Engineer: The target is a zinc-dependent protease with an MMP-like domain, and the site spans acidic helical surface, hydrophobic strand residues and adjoining loops.

Target sequence: MPVRMSDDDFDGLVSDALDTIPAELTDAIDNVVILVEAHNPEAPDILGLYHGVALTSRDHDYGGFLPDTITIYREPILAMCHSREQVVHEVAVTVIHEIAHHFGIDDAWLHANGWG

Starting antibody Fv: VH: EVQLVESGGGLVQPGGSLRLSCAASGFKKFESIINWVRQAPGKGLEWVGEIRINTEGDTTHYAESVKGRFTISRDDSKNSLYLQMNSLKTEDTAVYYCARTLPIILEHGNERLHMNPWGQGTTVTVSS VL: DIVMTQTPLSLSVTPGQPASISCKSSQSLLDSNGHTRLNWVLQKPGQSPQRLIYEVSNRASGVPDRFSGSGSGTDFTLKISRVEAEDVGVYYCMQQLTLITFGQGTKLEIK

In silico complex, binder last:
């Protein structure tokens, strides 16, 4: 059965999960804002979404002053988890995969290092 | 992991200045608020001030007891935050902690604030 | 300026007995989105403060379930159902609605 918890509990587990992410993977990001939402209306099954312009993709004249964000989608994550420990792990995996996809880090590397 | 380590404490005369450092590994990865909290000998915790790290510019706030005398700043190249303390008074004698607050943004721009971790503290003694 | 008032300021408890700490704020800690910005922090002897309970009743990771928080508006309570030797320290309530203000602290000792 999928785990149930309050929104307050979920947000606490998000904080815990973020603290578990290895510094090597987070060195590519700077001042990223963390959002939690119930689900993505346009893609209800996705677990997270990185939004921002990668530094390697910027043009010379382009000014991007908005912060990068990672949105974590509560409902689909809870639907696939059966314990609080699984939620912490799945949030961490979600954040890592969103960073990796945004910066072009190989999925095979993620699996080899225990983040598949 | 985020780790906070304070340094720079010591003995200083009233009217003097001292700069504390908070070495904050990983504080740049997620938007964060770094707080300074102090504890006078045998007394409780007292919030001193904060810096909110923001891509559009940092914002700071201070307790009334230190406003105009204390300044919080950061140096991204060293992953460090500083508390510059000027015009020190004997009542500023305390252990000074830095502590991170992680905001999680909810629907409608509302925030949930998670205050952890805390550093180990550094001692400032202001006496003649 | 939100003032936080704790009672009692000192508490001596026989191991295995309950403890209760009251915290009162000078104004409601309920924000416009329905979140109550009241936290509890524990400072064990010789250690840095650590998070205990956030937003009234949510235990931080690793906090035993003998700790519980309750309350609303301006009146809050931290309870320990059965005090153990490791629970000694100073307990602070803390508001986070407008910046940060701590209560005076409640020192818990074992009889």

How do they meet?

Analyst: The structures and the direction of each binding change are computed predictions, unconfirmed by measurement. Numbering is sequential along each chain; HC and LC mark the antibody's heavy and light chains, and unmarked residues are the target's. CDR-H1 and CDR-H3 form backbone hydrogen bonds along Asn31 to Val36, while CDR-H3 and the LC face the helix carrying Asp8, Asp11, Asp16 and Asp19. Each step is compared with the parent sequence, the best design so far.

Engineer: Does HC E107Q + LC S61I undermine what the parent sequence already does well?

Analyst: Yes, predicted binding falls sharply. In the parent, HC Glu107 in CDR-H3 rests against Glu37 and hydrogen-bonds to the Ala38 backbone, while LC Ser61 in CDR-L2 hydrogen-bonds to Asp16. The variant cannot be placed reliably, so its contacts are unknown, and neither change can be blamed alone.

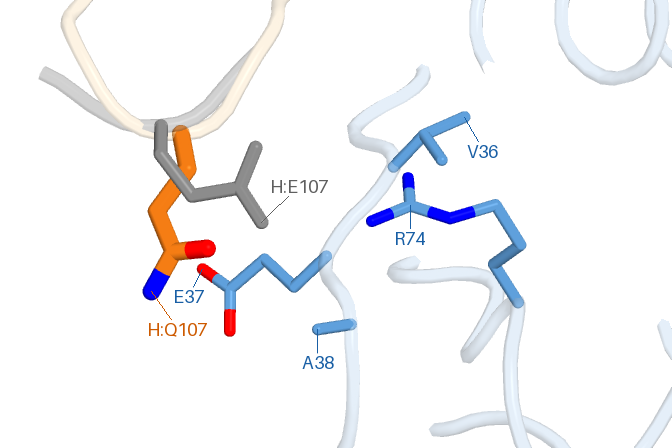
HC E107Q beside target Val36, Glu37, Ala38 and Arg74, with the old side chain gray, the new one orange and target residues blue. In every panel, a dashed line is a polar contact in that particular model; the text goes by what most predictions agree on, which may be fewer bonds.

Engineer: Does HC F30L + LC Y54L confer improved recognition of the target?

Analyst: No, predicted recognition worsens. HC Phe30 in CDR-H1 nestles among Leu18, Ile29, Val32 and Ile34, whereas the smaller leucine keeps only Ile34. The framework residue LC Tyr54 lies against Gly12 and hydrogen-bonds to the Asp8 backbone, while leucine there makes no lasting contact. The backbone bond from HC Lys28 to Asn31 also goes. Either change could be responsible.

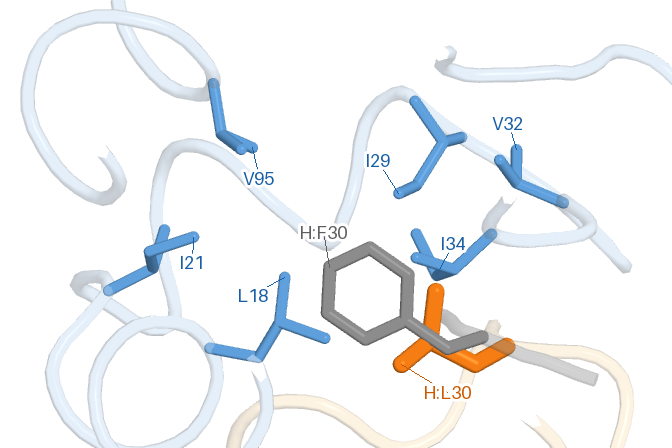
HC F30L among target Leu18, Ile29, Val32 and Ile34.

Engineer: Does HC F30H strengthen the binder's hold?

Analyst: No, modelled binding gets much weaker, and no dependable arrangement emerges. Histidine keeps a ring but is smaller and more polar, which probably suits the hydrophobic patch around Leu18 and Ile34 poorly.

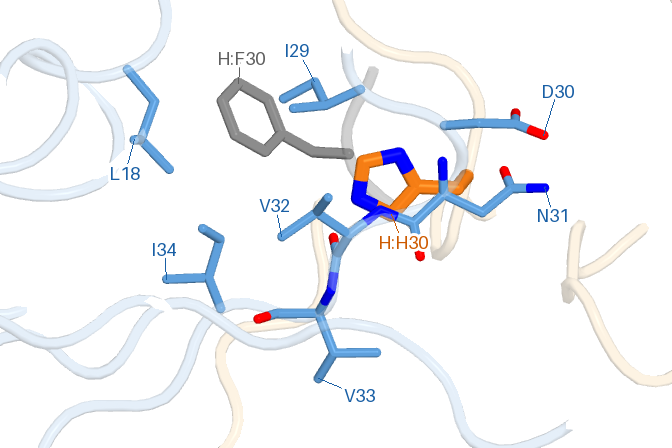
HC F30H, laid onto the parent's pose, with target Leu18, Ile29, Val32 and Ile34.

Engineer: How would HC K29S change engagement with the target?

Analyst: It greatly weakens predicted engagement. HC Lys29 in CDR-H1 leans on Thr26 and Ile29 and bonds backbone to backbone with Val32. The variant's placement is uncertain, but serine plausibly lacks the long carbon chain needed for that packing.

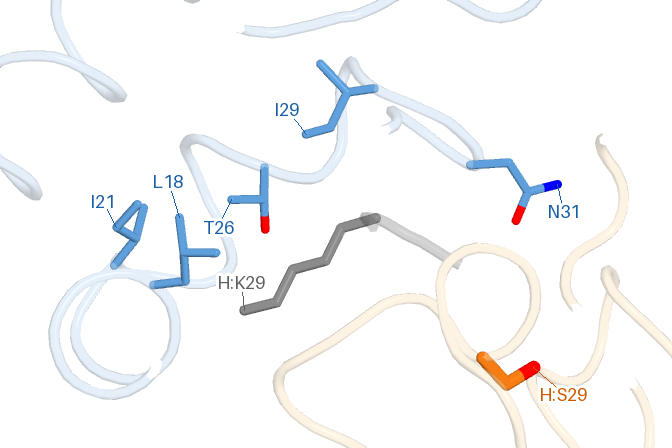
HC K29S, laid onto the parent's pose, with target Thr26, Ile29 and Asn31.

Engineer: Is the HC I105Y variant a stronger binder?

Analyst: Yes, it is predicted to be stronger, and it becomes the parent sequence. Like isoleucine, this CDR-H3 tyrosine covers Val33 and Leu35 and pairs its backbone with Ile34 and Val36. Elsewhere, HC Phe30 gains contact with Val95. The broad ring may cover the strand better, although its unchanged partners leave the reason open.

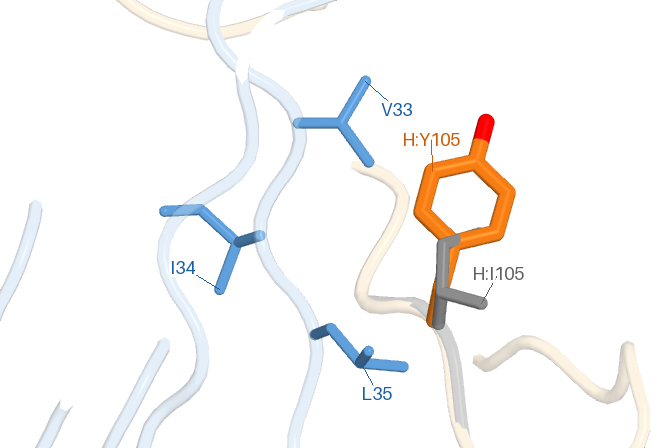
HC I105Y beside target Val33, Ile34 and Leu35.

Engineer: Does HC E107Y undermine what this new parent does well?

Analyst: Yes, severely, according to the prediction. HC Glu107 touches Glu37 and bonds to the Ala38 backbone, while the tyrosine variant has no trustworthy placement. Removing a negative charge beside Glu37 might seem helpful, yet both variants that replace this glutamate fare badly. Its fit and hydrogen bond may outweigh the repulsion.

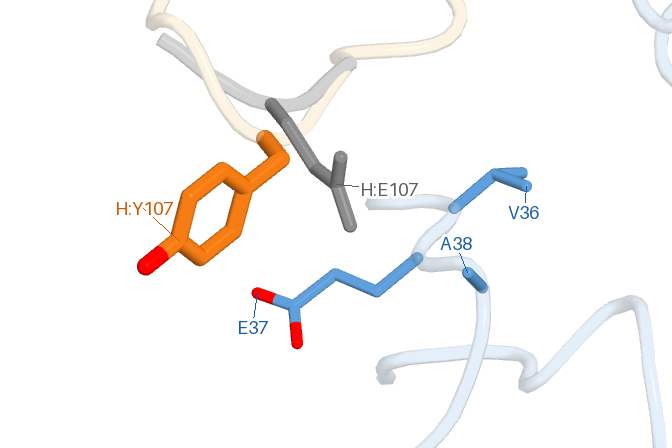
HC E107Y beside target Val36, Glu37 and Ala38.

Engineer: Does HC P103I improve recognition?

Analyst: Yes, computed recognition improves, and the change is carried forward. Proline and isoleucine both merely graze Ile34, so direct contact does not explain it. HC Lys29 gains a hydrogen bond to the Thr26 backbone, while HC Phe30 loses Val95 and HC Glu31 loses Val33. Replacing a rigid proline may let CDR-H3 settle differently.

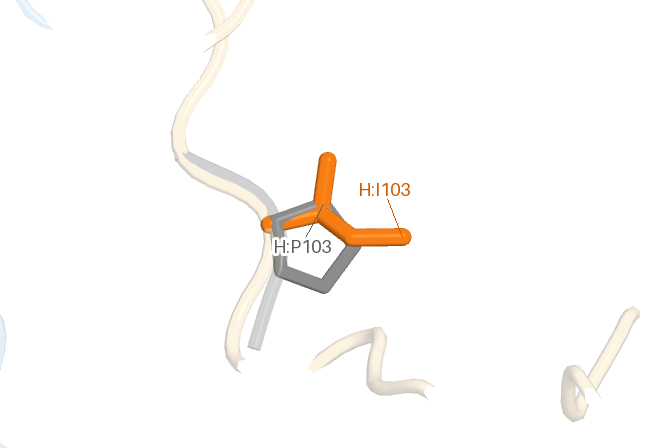
HC P103I, with no target residue close enough to be drawn.

Engineer: Does HC N116Q strengthen the hold on the target?

Analyst: No, predicted binding stays roughly where it was, so the parent stands. This CDR-H3 asparagine hydrogen-bonds to Ser15, and the longer glutamine bonds to Asp19 instead. It looks like an even trade, though HC Phe30 also regains Val95.

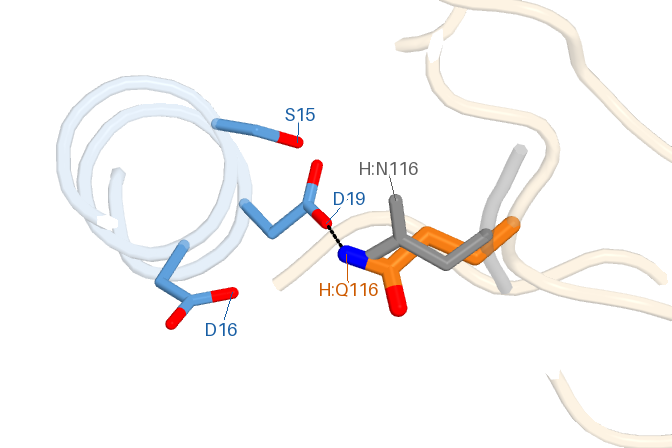
HC N116Q beside target Ser15, Asp16 and Asp19.

Engineer: How would LC R59S affect engagement?

Analyst: It leaves modelled engagement essentially unchanged and is not kept. LC Arg59 in CDR-L2 only brushes Arg84, and serine has no stable partner, suggesting a peripheral position. Elsewhere, HC Lys29 trades its bond to the Thr26 backbone for one to Ile21 and loses a salt bridge with Asp27, while the HC Ile53 backbone gains a bond to Asn31.

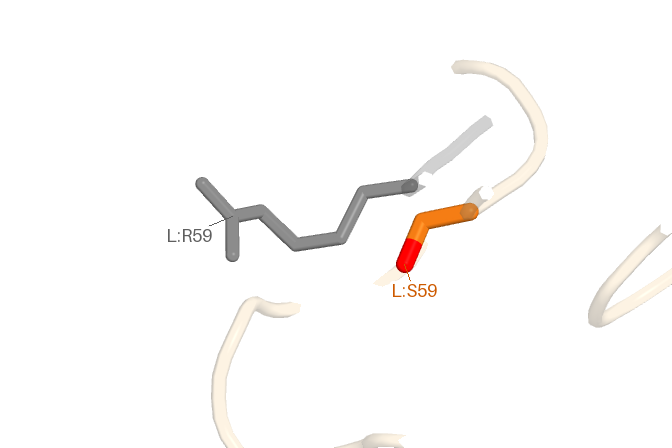
LC R59S, with no target residue near enough to be shown.

Engineer: Is HC H108D + LC E55R a stronger binder?

Analyst: Yes, it is expected to be stronger, and both changes enter the parent sequence. LC Glu55 in CDR-L2 puts a negative charge near Asp8, whereas arginine forms salt bridges with Asp8 and Asp11. HC His114 gains a hydrogen bond to Asp11, and HC Arg112 loses its packing against Asp8. Neither residue at HC position 108 in CDR-H3 touches the target consistently. Turning repulsion into attraction is the likelier explanation, but no variant separates the two changes.

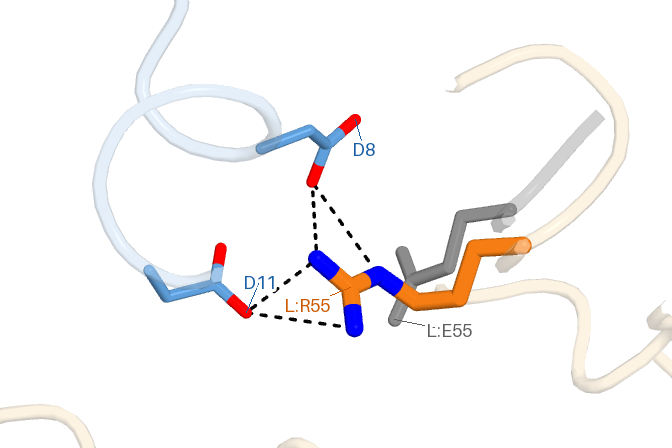
LC E55R beside target Asp8 and Asp11.

Engineer: Does HC I104F + LC S61H undermine the parent's strengths?

Analyst: Yes, the predicted loss is large. Phenylalanine in CDR-H3 meets the same residues as HC Ile104: Asp11, Val14, Ser15, Ile34 and Val36. LC His61 gives up serine's bond to Asp16 and rests against Arg84. Although HC Thr55 gains contacts, HC Tyr105 loses Leu35, and both HC His114 and LC Arg55 lose their bonds to Asp11. The bulkier phenylalanine may displace its neighbours, but the histidine could also contribute.

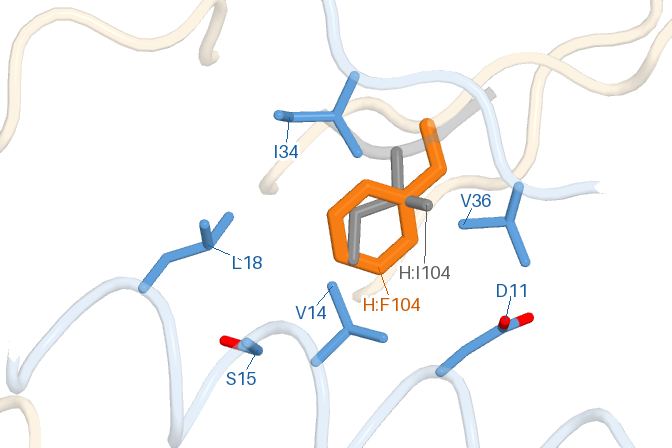
HC I104F among target Asp11, Val14, Ser15, Ile34 and Val36.

Engineer: Does HC L106S + LC Y54N give better recognition?

Analyst: No, recognition is predicted to worsen. HC Leu106 in CDR-H3 only skims Leu35 and Val36, and serine skims just Val36. LC Asn54 loses tyrosine's hold on Asp8 and Gly12, and the same neighbouring links to Leu35 and Asp11 vanish as in the previous step. Both variants lacking LC Tyr54 decline, which suggests it matters, though each carries another change.

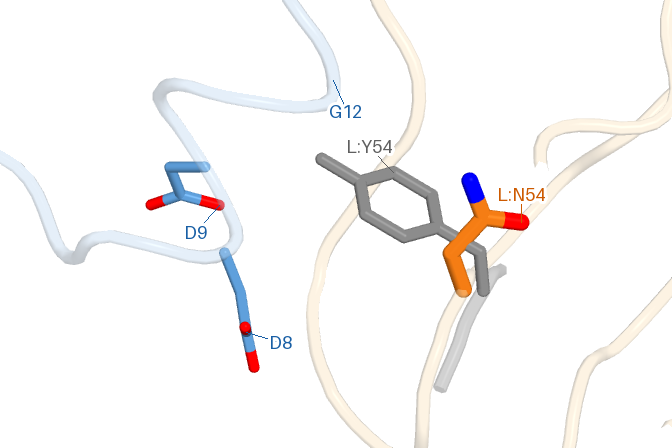
LC Y54N beside target Asp8, Asp9 and Gly12.

Engineer: Does HC K28H tighten the binder's hold?

Analyst: No, computed binding stays about level, and the lysine remains. Either residue at this CDR-H1 position bonds to Asn31 backbone to backbone, which probably explains why the side chain matters little.

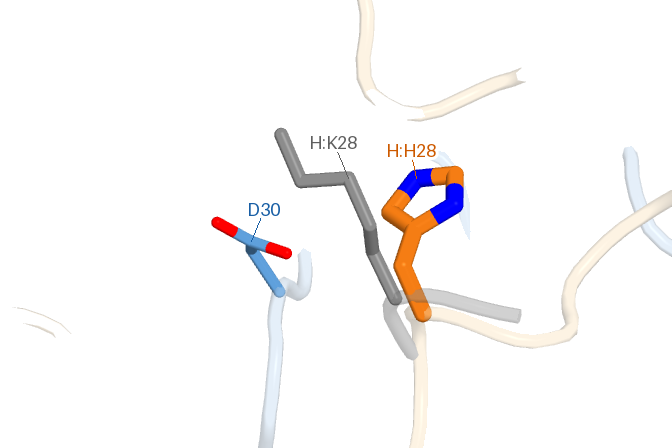
HC K28H beside target Asp30.

Engineer: How would LC S61A change engagement?

Analyst: Predicted engagement is about the same, so serine stays. Alanine loses the hydrogen bond to Asp16 and scarcely reaches it, while HC Glu1 gains a backbone bond with Asp19. Serine's bond therefore seems dispensable or replaceable. The earlier losses with isoleucine and histidine here may reflect their bulk or their accompanying changes.

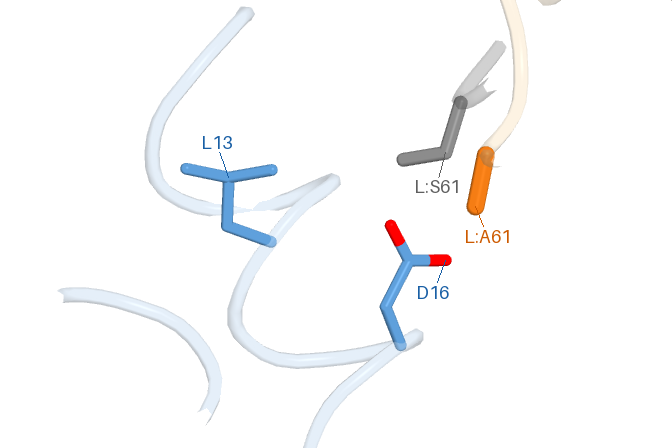
LC S61A beside target Leu13 and Asp16.

Engineer: Which design ranks best overall?

Analyst: The one carrying HC P103I + HC I105Y + HC H108D + LC E55R. It is predicted to bind far better than the start, with a confidently modelled interface.

Its sequence: VH: EVQLVESGGGLVQPGGSLRLSCAASGFKKFESIINWVRQAPGKGLEWVGEIRINTEGDTTHYAESVKGRFTISRDDSKNSLYLQMNSLKTEDTAVYYCARTLIIYLEDGNERLHMNPWGQGTTVTVSS VL: DIVMTQTPLSLSVTPGQPASISCKSSQSLLDSNGHTRLNWVLQKPGQSPQRLIYRVSNRASGVPDRFSGSGSGTDFTLKISRVEAEDVGVYYCMQQLTLITFGQGTKLEIK

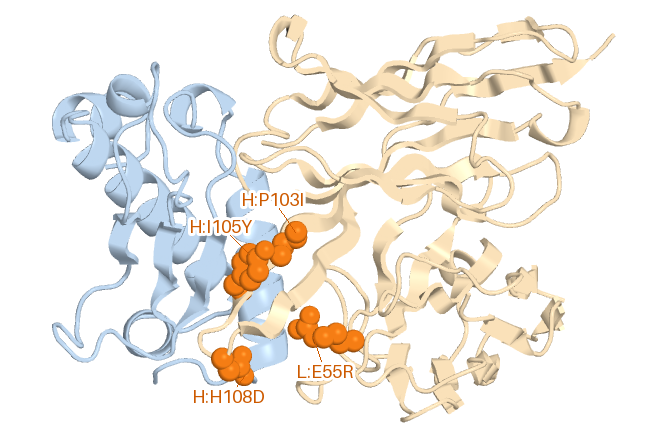
The whole final complex, with the target pale blue, the binder pale orange and side chains that differ from the start as orange spheres.

Engineer: What does this target want from a binder?

Analyst: The predictions favor backbone pairing along Asn31 to Val36, supported by hydrophobic packing: phenylalanine at HC 30, isoleucine at HC 104 and tyrosine at HC 105, with isoleucine preferred to proline at HC 103. They also favor the long lysine at HC 29 and glutamate at HC 107, despite its acidic neighbour.

Along the acidic helix, they favor positive partners: LC Arg55 and HC Arg112 for Asp8 and Asp11, LC Arg51 for Asp16, and HC Arg100 for Asp19, with LC Tyr54 against Gly12. Histidine at HC 28, glutamine at HC 116, serine at LC 59 and alanine at LC 61 appear tolerated.

The clearest things to avoid are a polar ring at HC 30, a short side chain at HC 29 and tyrosine at HC 107. Extra bulk at HC 104 and smaller replacements for LC Tyr54 also look unfavorable, though that evidence comes only from paired changes.